Designing a nanobody against a cyanobacterial DUF5340 protein

The target, a DUF5340 domain-containing protein from Cyanophyceae: MEPIPLPSPIHYELILQLLEKQTMTSVGNNQDLRNQVNQLIITLRKAASQQKRLEEACQVSSIVIDHRWSINHLPDKVDCS

The starting nanobody: QVQLVESGGGSVQAGGSLRLSCAASGNNFSIIRMGWFRQGPGKEREGVASILGLLGFTYYTDSVKGRFTISQDNAKNTIYLQMNSLKPEDTAMYFCAGLFLIKLSDGSLVVADYWGRGTQVTVSS

Folding the sequences together gives this model.
């Protein structure tokens, strides 16, 4: 089976760092906006966890994963992240 | 700029344990990912373990799973590698490396990677 392309886990990390460290700070004491940002964070953490489970399932089946930075990028043989 | 400093390397008998530490220092950065690479004699450098800064997900090369544990203390910007059940095949120079989000003076953000100088781990049979 050819390698399965997946987003790099770094994509989830960067979006979450922006939301937690900058967006949440910017909405300040607006409780309704804070709640909405928190729900977005929860959803993204769940998505990241689901990708982690998919990756673990691939490892058990000896399926190779190709972590990609961009949809327009050709696969890179030397990426070990 | 971020500087990475490893410690904890040394010599140990097979079956023993060592704990490596790597501290990141600098201004206006956050840790995207940090990890350990190693290079044994006559071999290419290989990834050993890594950990995501916020999510905390850990990744290991197959040969160390179950024996090595990566962890982080984000208050100290430090990661650790607990190496148990060491084998002679684990003998290598171990490098700390990290990917960082850095805030520049104009307020822009850049992603940059930095490497430590390495610490030697030697496992005798």
């Amino acid at each position: 089976m050819e390698p399965i392309p997946l987003p790099s886990p770094i994509h989830y990390e960067l979006i979450l760092q922006l939301l937690e460290k900058q967006t949440m700070t910017s909405v300040g004491n607006n409780q309704d906006l804070r709640n909405q940002v928190n729900q977005l964070i929860i959803t993204l953490r769940k998505a990241a966890s689901q990708q982690k489970r998919l990756e673990e399932a691939c490892q058990v089946s000896s399926i190779v994963i190709d972590h990609r930075w961009s949809i327009n990028h050709l696969p890179d043989k030397v990426d070990c992240s | 700029q971020v500087q990475l400093v490893e410690s904890g390397g040394g010599s140990v008998q097979a079956g023993g344990s060592l704990r490596l530490s790597c501290a990141a220092s600098g201004n206006n950065f956050s840790i995207i990912r940090m990890g350990w690479f190693r290079q044994g004699p006559g071999k290419e450098r290989e990834g050993v373990a890594s950990i995501l800064g916020l999510l905390g997900f850990t990744y290991y090369t197959d040969s160390v799973k179950g024996r090595f544990t990566i962890s982080q203390d984000n208050a100290k910007n430090t990661i650790y590698l607990q190496m148990n059940s060491l084998k002679p095949e684990d003998t290598a120079m171990y490098f700390c490396a990290g990917l960082f989000l850095i805030k520049l003076s104009d307020g822009s953000l850049v992603v940059a990677d930095y490497w430590g100088r390495g610490t030697q781990v030697t496992v005798s049979s």

The site is mostly helical. One stretch of the target presents the nonpolar Pro9, Ile10, Leu14 and Leu16 among Tyr12, Glu13, Gln17, Glu20 and Lys21, and another contributes Arg45, Ala48, Lys52 and Glu55. The starting binder meets this surface mainly through its CDR1 and CDR2 loops. Residues are numbered sequentially along each chain, not by an antibody scheme.

Every structure and every effect on binding described here is computed, and none is measured. Each design adds mutations to the best binder so far, called the incumbent.

1. S50T+V111I scores about level with the starting nanobody, which remains the incumbent. Neither serine nor threonine at binder position 50 makes a lasting contact. In CDR3, the larger Ile111 reaches target Leu14, but the added packing brings no evident gain.

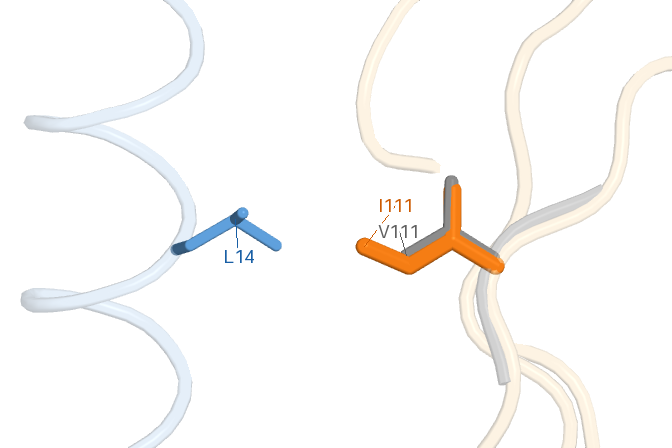
V111I beside target Leu14, with the old side chain in gray, the new one in orange and the target in blue. Throughout, dashed lines are the polar contacts of just the one model drawn; a bond that most other predictions lack is treated as absent in the text.

2. With R33Q+L52R, the modelled interface deteriorates sharply. In the incumbent, Arg33 of CDR1 rests against target Ile10, and Leu52 of CDR2 against target Pro9. The variant cannot be placed reliably, so its contacts are unknown. Putting a charge on this nonpolar patch is one plausible cost.

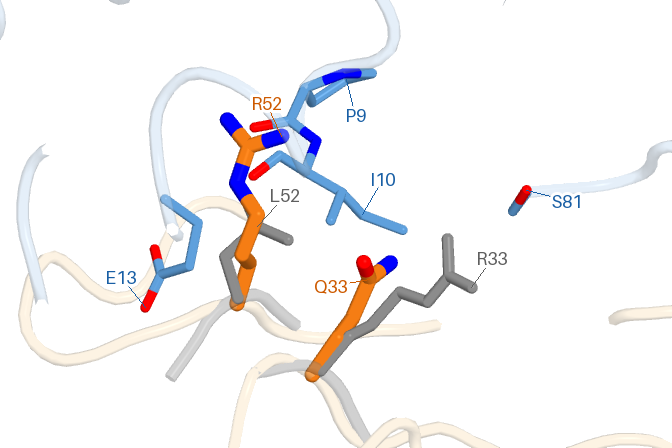
L52R and R33Q, overlaid on the incumbent's pose, near target Pro9, Ile10 and Glu13.

3. I31A+F57L+L101A+L109V scores far below the incumbent and yields no dependable binding geometry. All four side chains shrink. Binder Phe57 normally covers target Ala48 and Lys52, whereas binder Leu101 and Leu109 only graze the surface. Losing the ring may matter, but its effect is not isolated.

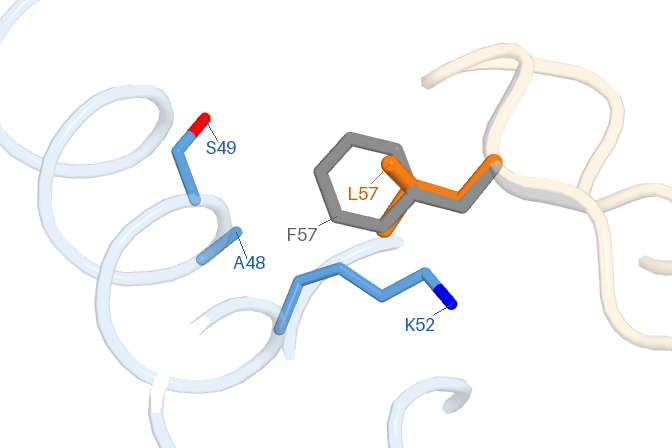
F57L, overlaid on the incumbent's pose, with target Ala48, Ser49 and Lys52.

4. N28S+F100I leaves predicted binding essentially unchanged and is not kept. Neither position engages the target steadily, before or after. Binder Ser30 loses its hydrogen bond to target Gln17, which suggests that this bond contributes little.

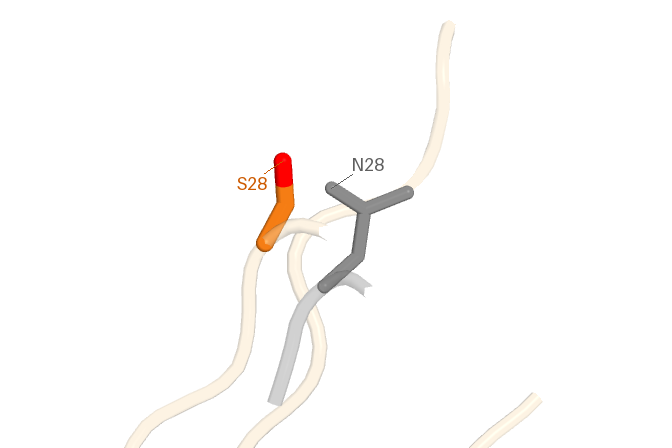
N28S, with no target residue close enough to draw.

5. I32L+R33N+Y59K+L109Q is expected to hurt binding badly. The incumbent's Ile32, Arg33 and Tyr59 lie against target Leu14, Ile10 and Pro9, respectively, but the variant's placement is too uncertain for a comparison. Lysine at 59 gives up a broad ring and may bring a like charge toward target Lys52.

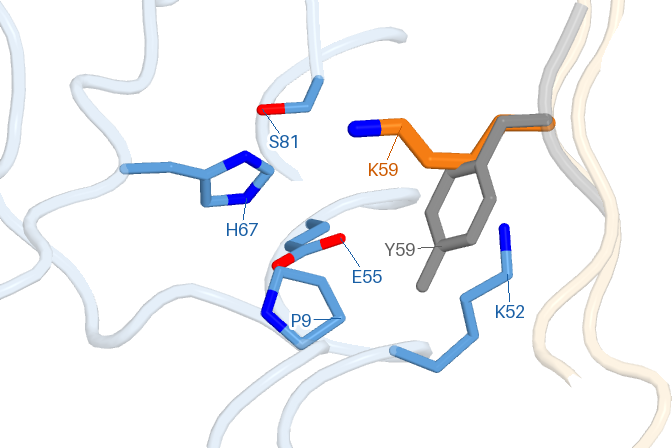
Y59K, overlaid on the incumbent's pose, among target Pro9, Lys52, Glu55 and His67.

6. L52R+G53T scores far below the incumbent, again without a trustworthy pose. Binder Gly53 sits just within reach of target Glu13, where a branched threonine might crowd the loop. Both designs containing L52R fare very poorly, consistent with target Pro9 preferring an uncharged partner.

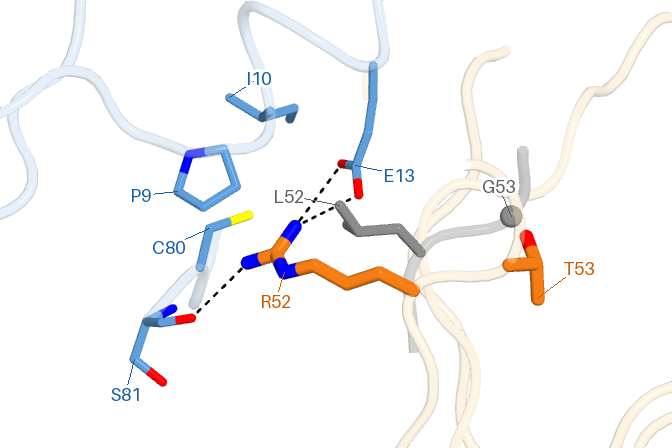
L52R and G53T near target Pro9, Ile10 and Glu13.

7. The modelled interface deteriorates severely with I32V+L55P, and no clear arrangement of the complex emerges. The incumbent's Leu55 nestles among target Tyr12, Leu16 and Ala48, and its backbone hydrogen-bonds to target Glu13. Proline has no amide hydrogen and restricts the backbone, so it could disrupt both roles. Valine at 32 also has less reach toward target Leu14.

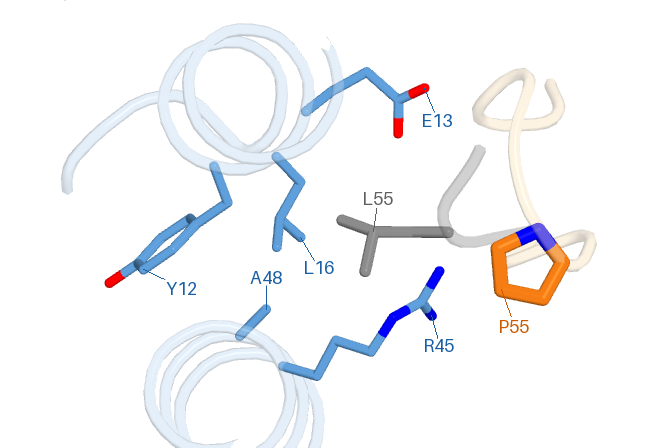
L55P, overlaid on the incumbent's pose, with target Tyr12, Glu13, Leu16 and Ala48.

8. I32L+L52F+L54R+D113S scores above the incumbent and replaces it. Binder Leu32 keeps target Leu14, binder Phe52 keeps target Pro9, and both now also cover target Ile10 and Glu13. Binder Arg54 preserves leucine's packing along target Glu13, Leu16 and Gln17, and its backbone bond to Glu13. It adds a salt bridge to target Glu20 and a backbone hydrogen bond with target Arg45, despite their like charges. Arginine seems to suit a spot with carbon to cover and an acid beyond it, though the credit cannot be divided among the mutations. Binder position 113 stays out of contact. Elsewhere, binder Tyr59 gains a hydrogen bond and packing with target Glu55, while binder Arg33 eases off target Ile10.

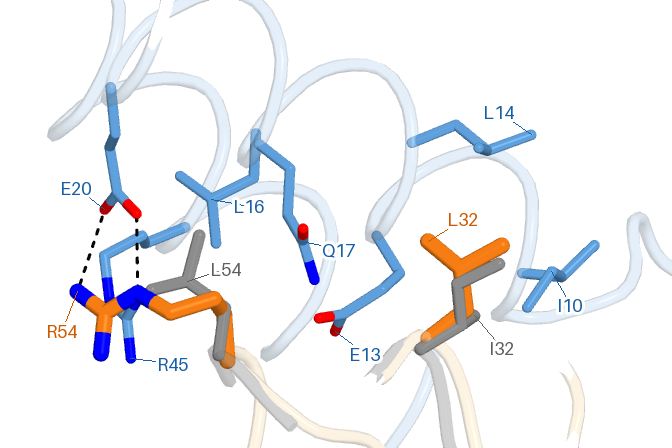
L54R and I32L with target Ile10, Glu13, Leu14, Leu16, Gln17, Glu20 and Arg45.

9. I31K+L99V is expected to hurt binding. Binder position 31 keeps its hydrogen bond to target Gln17, which is made through the backbone. In CDR3, Leu99 touches target Ile10 and Trp69, but the shorter valine reaches only Ile10. That loss may outweigh a new backbone bond from binder Gly53 to target Glu13.

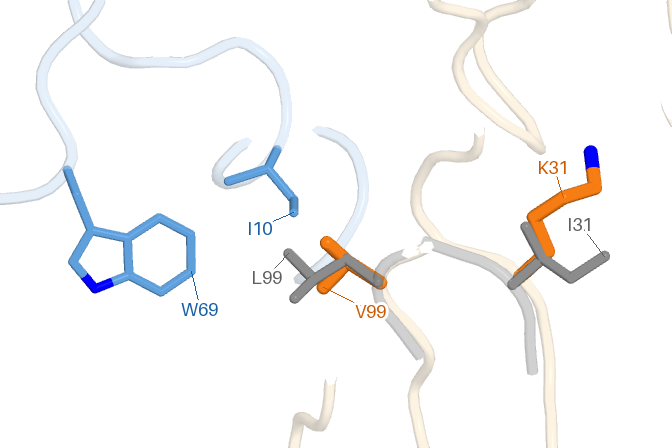
L99V and I31K with target Ile10 and Trp69.

10. With I31P+F52Y the modelled interface improves, and both mutations are carried forward. Binder Pro31 retains the backbone bond to target Gln17, and binder Tyr52 covers target Pro9, Ile10 and Glu13 just as phenylalanine does. Binder Leu101 now settles against target Leu14. Proline may steady CDR1, but the contacts at the mutated positions do not explain the gain.

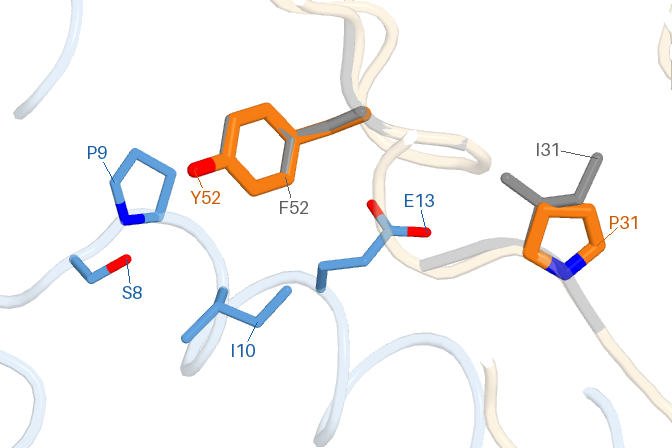
F52Y and I31P with target Ser8, Pro9, Ile10 and Glu13.

11. Y52L+L101R scores far below the incumbent. Leucine at 52 no longer reaches target Ile10, and binder Arg101 trades nonpolar contact with target Leu14 for a position near the positive target Lys21. The binder shifts, and its Leu55 leaves target Tyr12 for Ala48. Lost packing and charge repulsion probably both contribute.

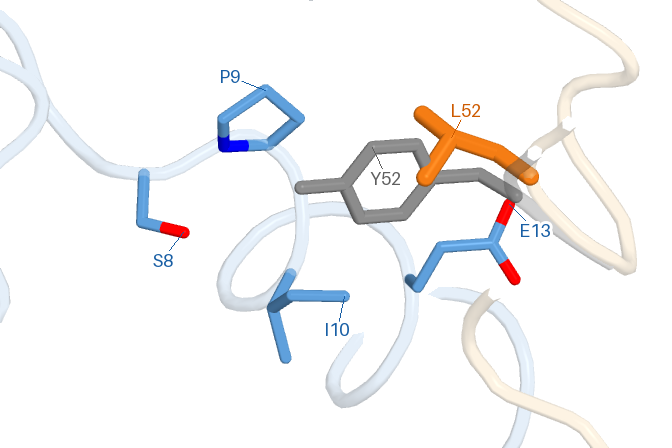
Y52L beside target Ser8, Pro9, Ile10 and Glu13.

12. G53S+V110R is expected to help binding, and this design becomes the incumbent. Binder Ser53 only brushes target Glu13 and Gln17, whereas glycine has a backbone bond to Glu13. Binder position 110 has no stable partner in either form. Binder Ser30 also loses its bond to target Gln17, and binder Leu101 its contact with target Leu14. The contacts do not account for the improvement.

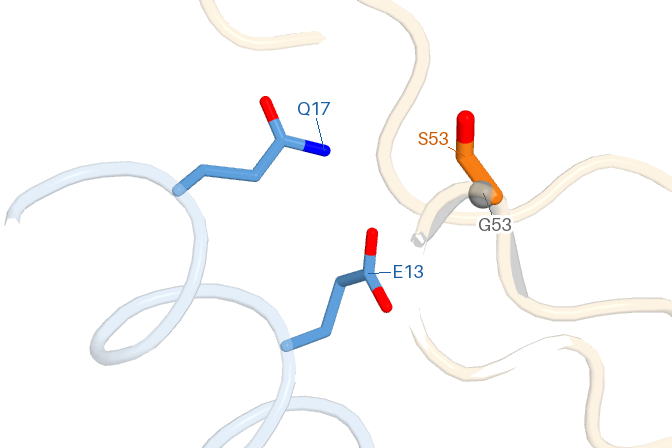
G53S beside target Glu13 and Gln17.

13. S53N+L55F+F57W+L99Q makes the modelled interface deteriorate greatly. Binder Phe55 lacks leucine's packing and backbone bond with target Glu13, although binder Trp57 extends to target Pro9. The binder moves, breaking the bonds from its Ser30 and Pro31 to target Lys21 and Gln17. New contacts, including a salt bridge from binder Arg54 to target Glu13, do not compensate. The enlarged CDR2 may be too bulky to sit as before.

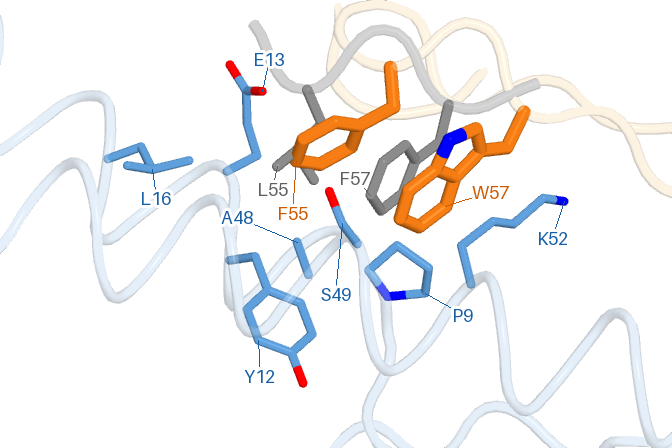
L55F and F57W with target Pro9, Tyr12, Glu13, Leu16, Ala48 and Lys52.

14. S30G+R33Y scores below the incumbent. Glycine removes the hydroxyl of binder Ser30, and the hydrogen bond to target Lys21 disappears. Tyrosine at 33, like the arginine it replaces, only skims target Ile10. The missing bond or a looser CDR1 could be responsible, though the tyrosine cannot be ruled out.

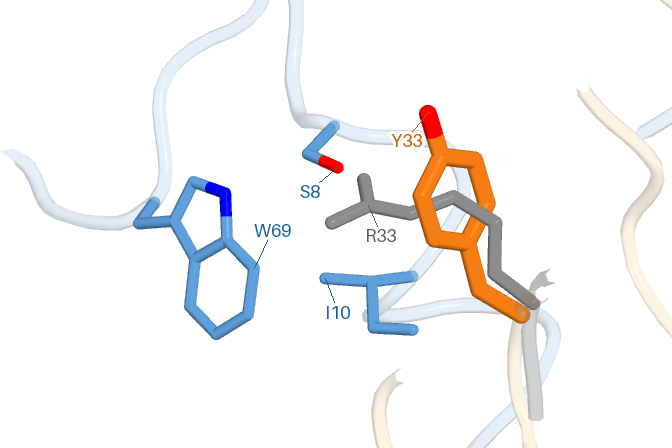
R33Y near target Ser8, Ile10 and Trp69.

15. The modelled interface deteriorates with Y52L+V111I. Binder Leu52 holds target Pro9 but gives up Ile10 and Glu13, and binder Tyr59 loses its bond to target Glu55 and its contact with target His67. Binder Ile111 gains packing with target Leu14 and Ile71. Since V111I is also part of the neutral design 1, the lost ring at 52 is the likelier cause.

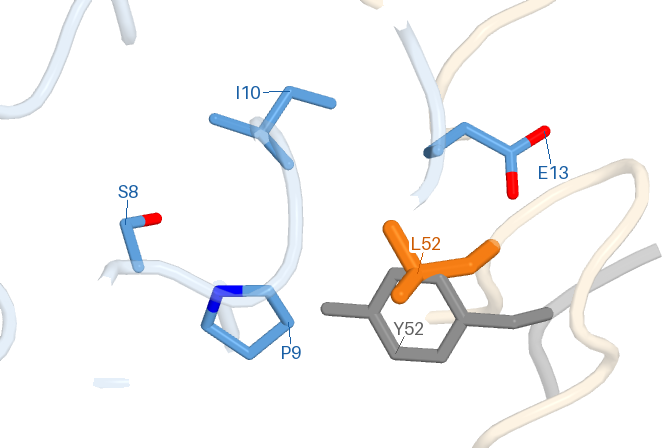
Y52L with target Ser8, Pro9, Ile10 and Glu13.

16. L32I+R33Y+R54G+T58I is expected to hurt binding substantially. Binder Gly54 and Ile58 retain backbone bonds to target Glu13 and Lys52, but arginine's packing and its salt bridge to target Glu20 vanish. Binder Ile32 loses target Ile10, while binder Tyr33 finds target Leu74. Removing the side chain at 54 is probably the largest cost.

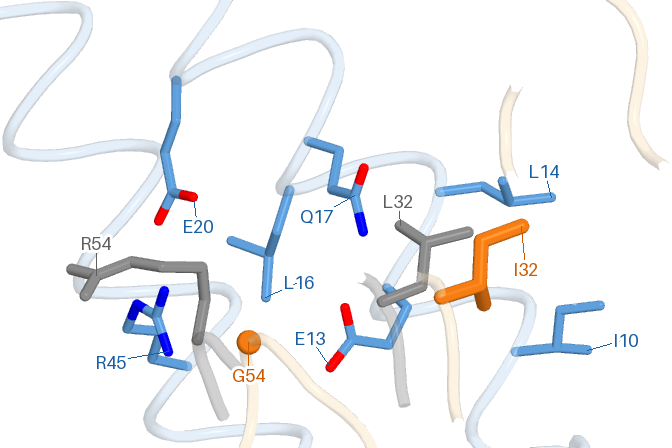
R54G and L32I with target Ile10, Glu13, Leu14, Leu16, Gln17, Glu20 and Arg45.

17. L32V+R54K+Y59L+L109D scores far below the incumbent, and its position on the target is unresolved. Lysine keeps the charge at 54 but lacks arginine's flat, hydrogen-bonding head. The incumbent's Tyr59 spans target Pro9, Lys52, Glu55 and His67 and hydrogen-bonds to Glu55, a role leucine is unlikely to fill. Any of the four mutations could contribute.

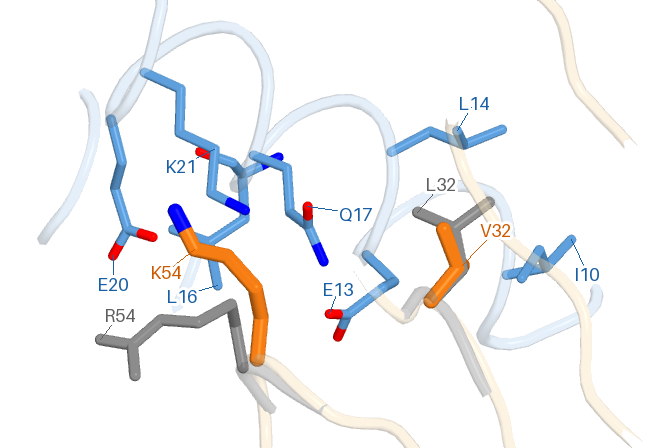
R54K and L32V, overlaid on the incumbent's pose, near target Ile10, Glu13, Leu14 and Glu20.

18. Y52F+R54Y scores below the incumbent. Phenylalanine at 52 keeps the same packing partners. Binder Tyr54 lies along target Leu16, Gln17, Glu20 and Arg45, but it cannot form the salt bridge, and the binder shifts. This suggests that pairing with target Glu20 is worth more than relieving the like charge near target Arg45.

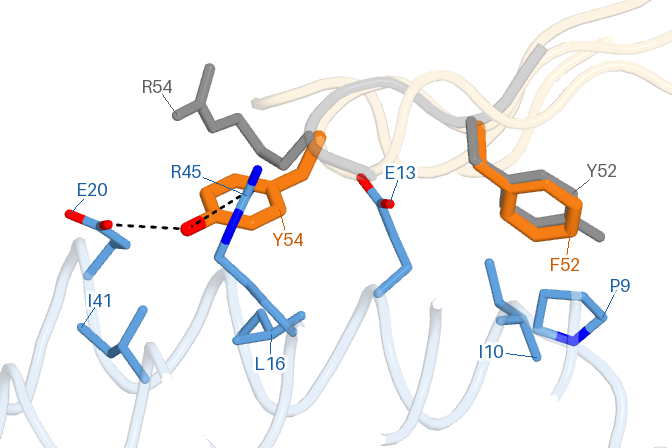
R54Y and Y52F with target Pro9, Ile10, Glu13, Leu16, Glu20 and Arg45.

The best overall is design 12, which carries I31P+I32L+L52Y+G53S+L54R+V110R+D113S. It scores far above the starting nanobody, and its interface is predicted with confidence.

Its sequence: QVQLVESGGGSVQAGGSLRLSCAASGNNFSPLRMGWFRQGPGKEREGVASIYSRLGFTYYTDSVKGRFTISQDNAKNTIYLQMNSLKPEDTAMYFCAGLFLIKLSDGSLRVASYWGRGTQVTVSS

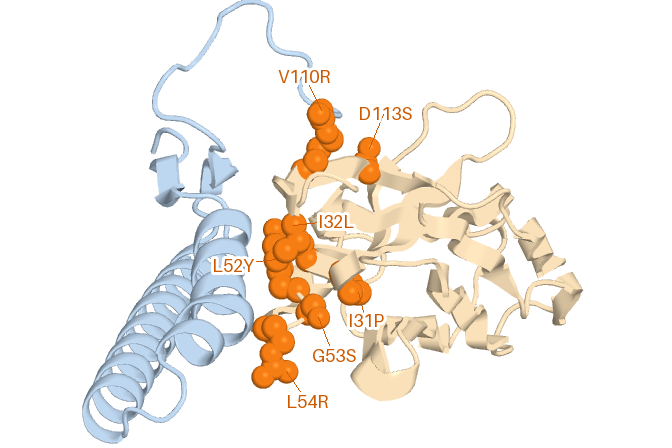
The whole final complex, with the target in pale blue, the binder in pale orange and the side chains that differ from the start as orange spheres.

The predictions favor a binder that grips this target through CDR2, supported by CDR1. Because the mutations come in groups, the preference at each position is an inference. The patch around target Pro9, Ile10, Glu13 and Leu14 is best covered by leucine at binder position 32 and an aromatic ring at 52. Position 54 favors arginine, which lies along the helix and pairs with target Glu20. Binder Leu55 fits against target Tyr12 and Leu16, binder Phe57 covers target Ala48 and Lys52, and binder Tyr59 offers both a ring and a hydrogen bond to target Glu55. Binder Ser30 bonds to target Lys21, and backbone bonds tie binder positions 31, 54, 55 and 58 to target Gln17, Glu13 and Lys52.

The predictions disfavor arginine or a return to leucine at binder position 52, glycine or tyrosine at 54, proline at 55, extra bulk at 55 and 57 together, and loss of the rings at 57 and 59. They also suggest keeping new positive charge away from target Lys21. Extra contacts at the rim are not expected to make up for weaker packing at the center.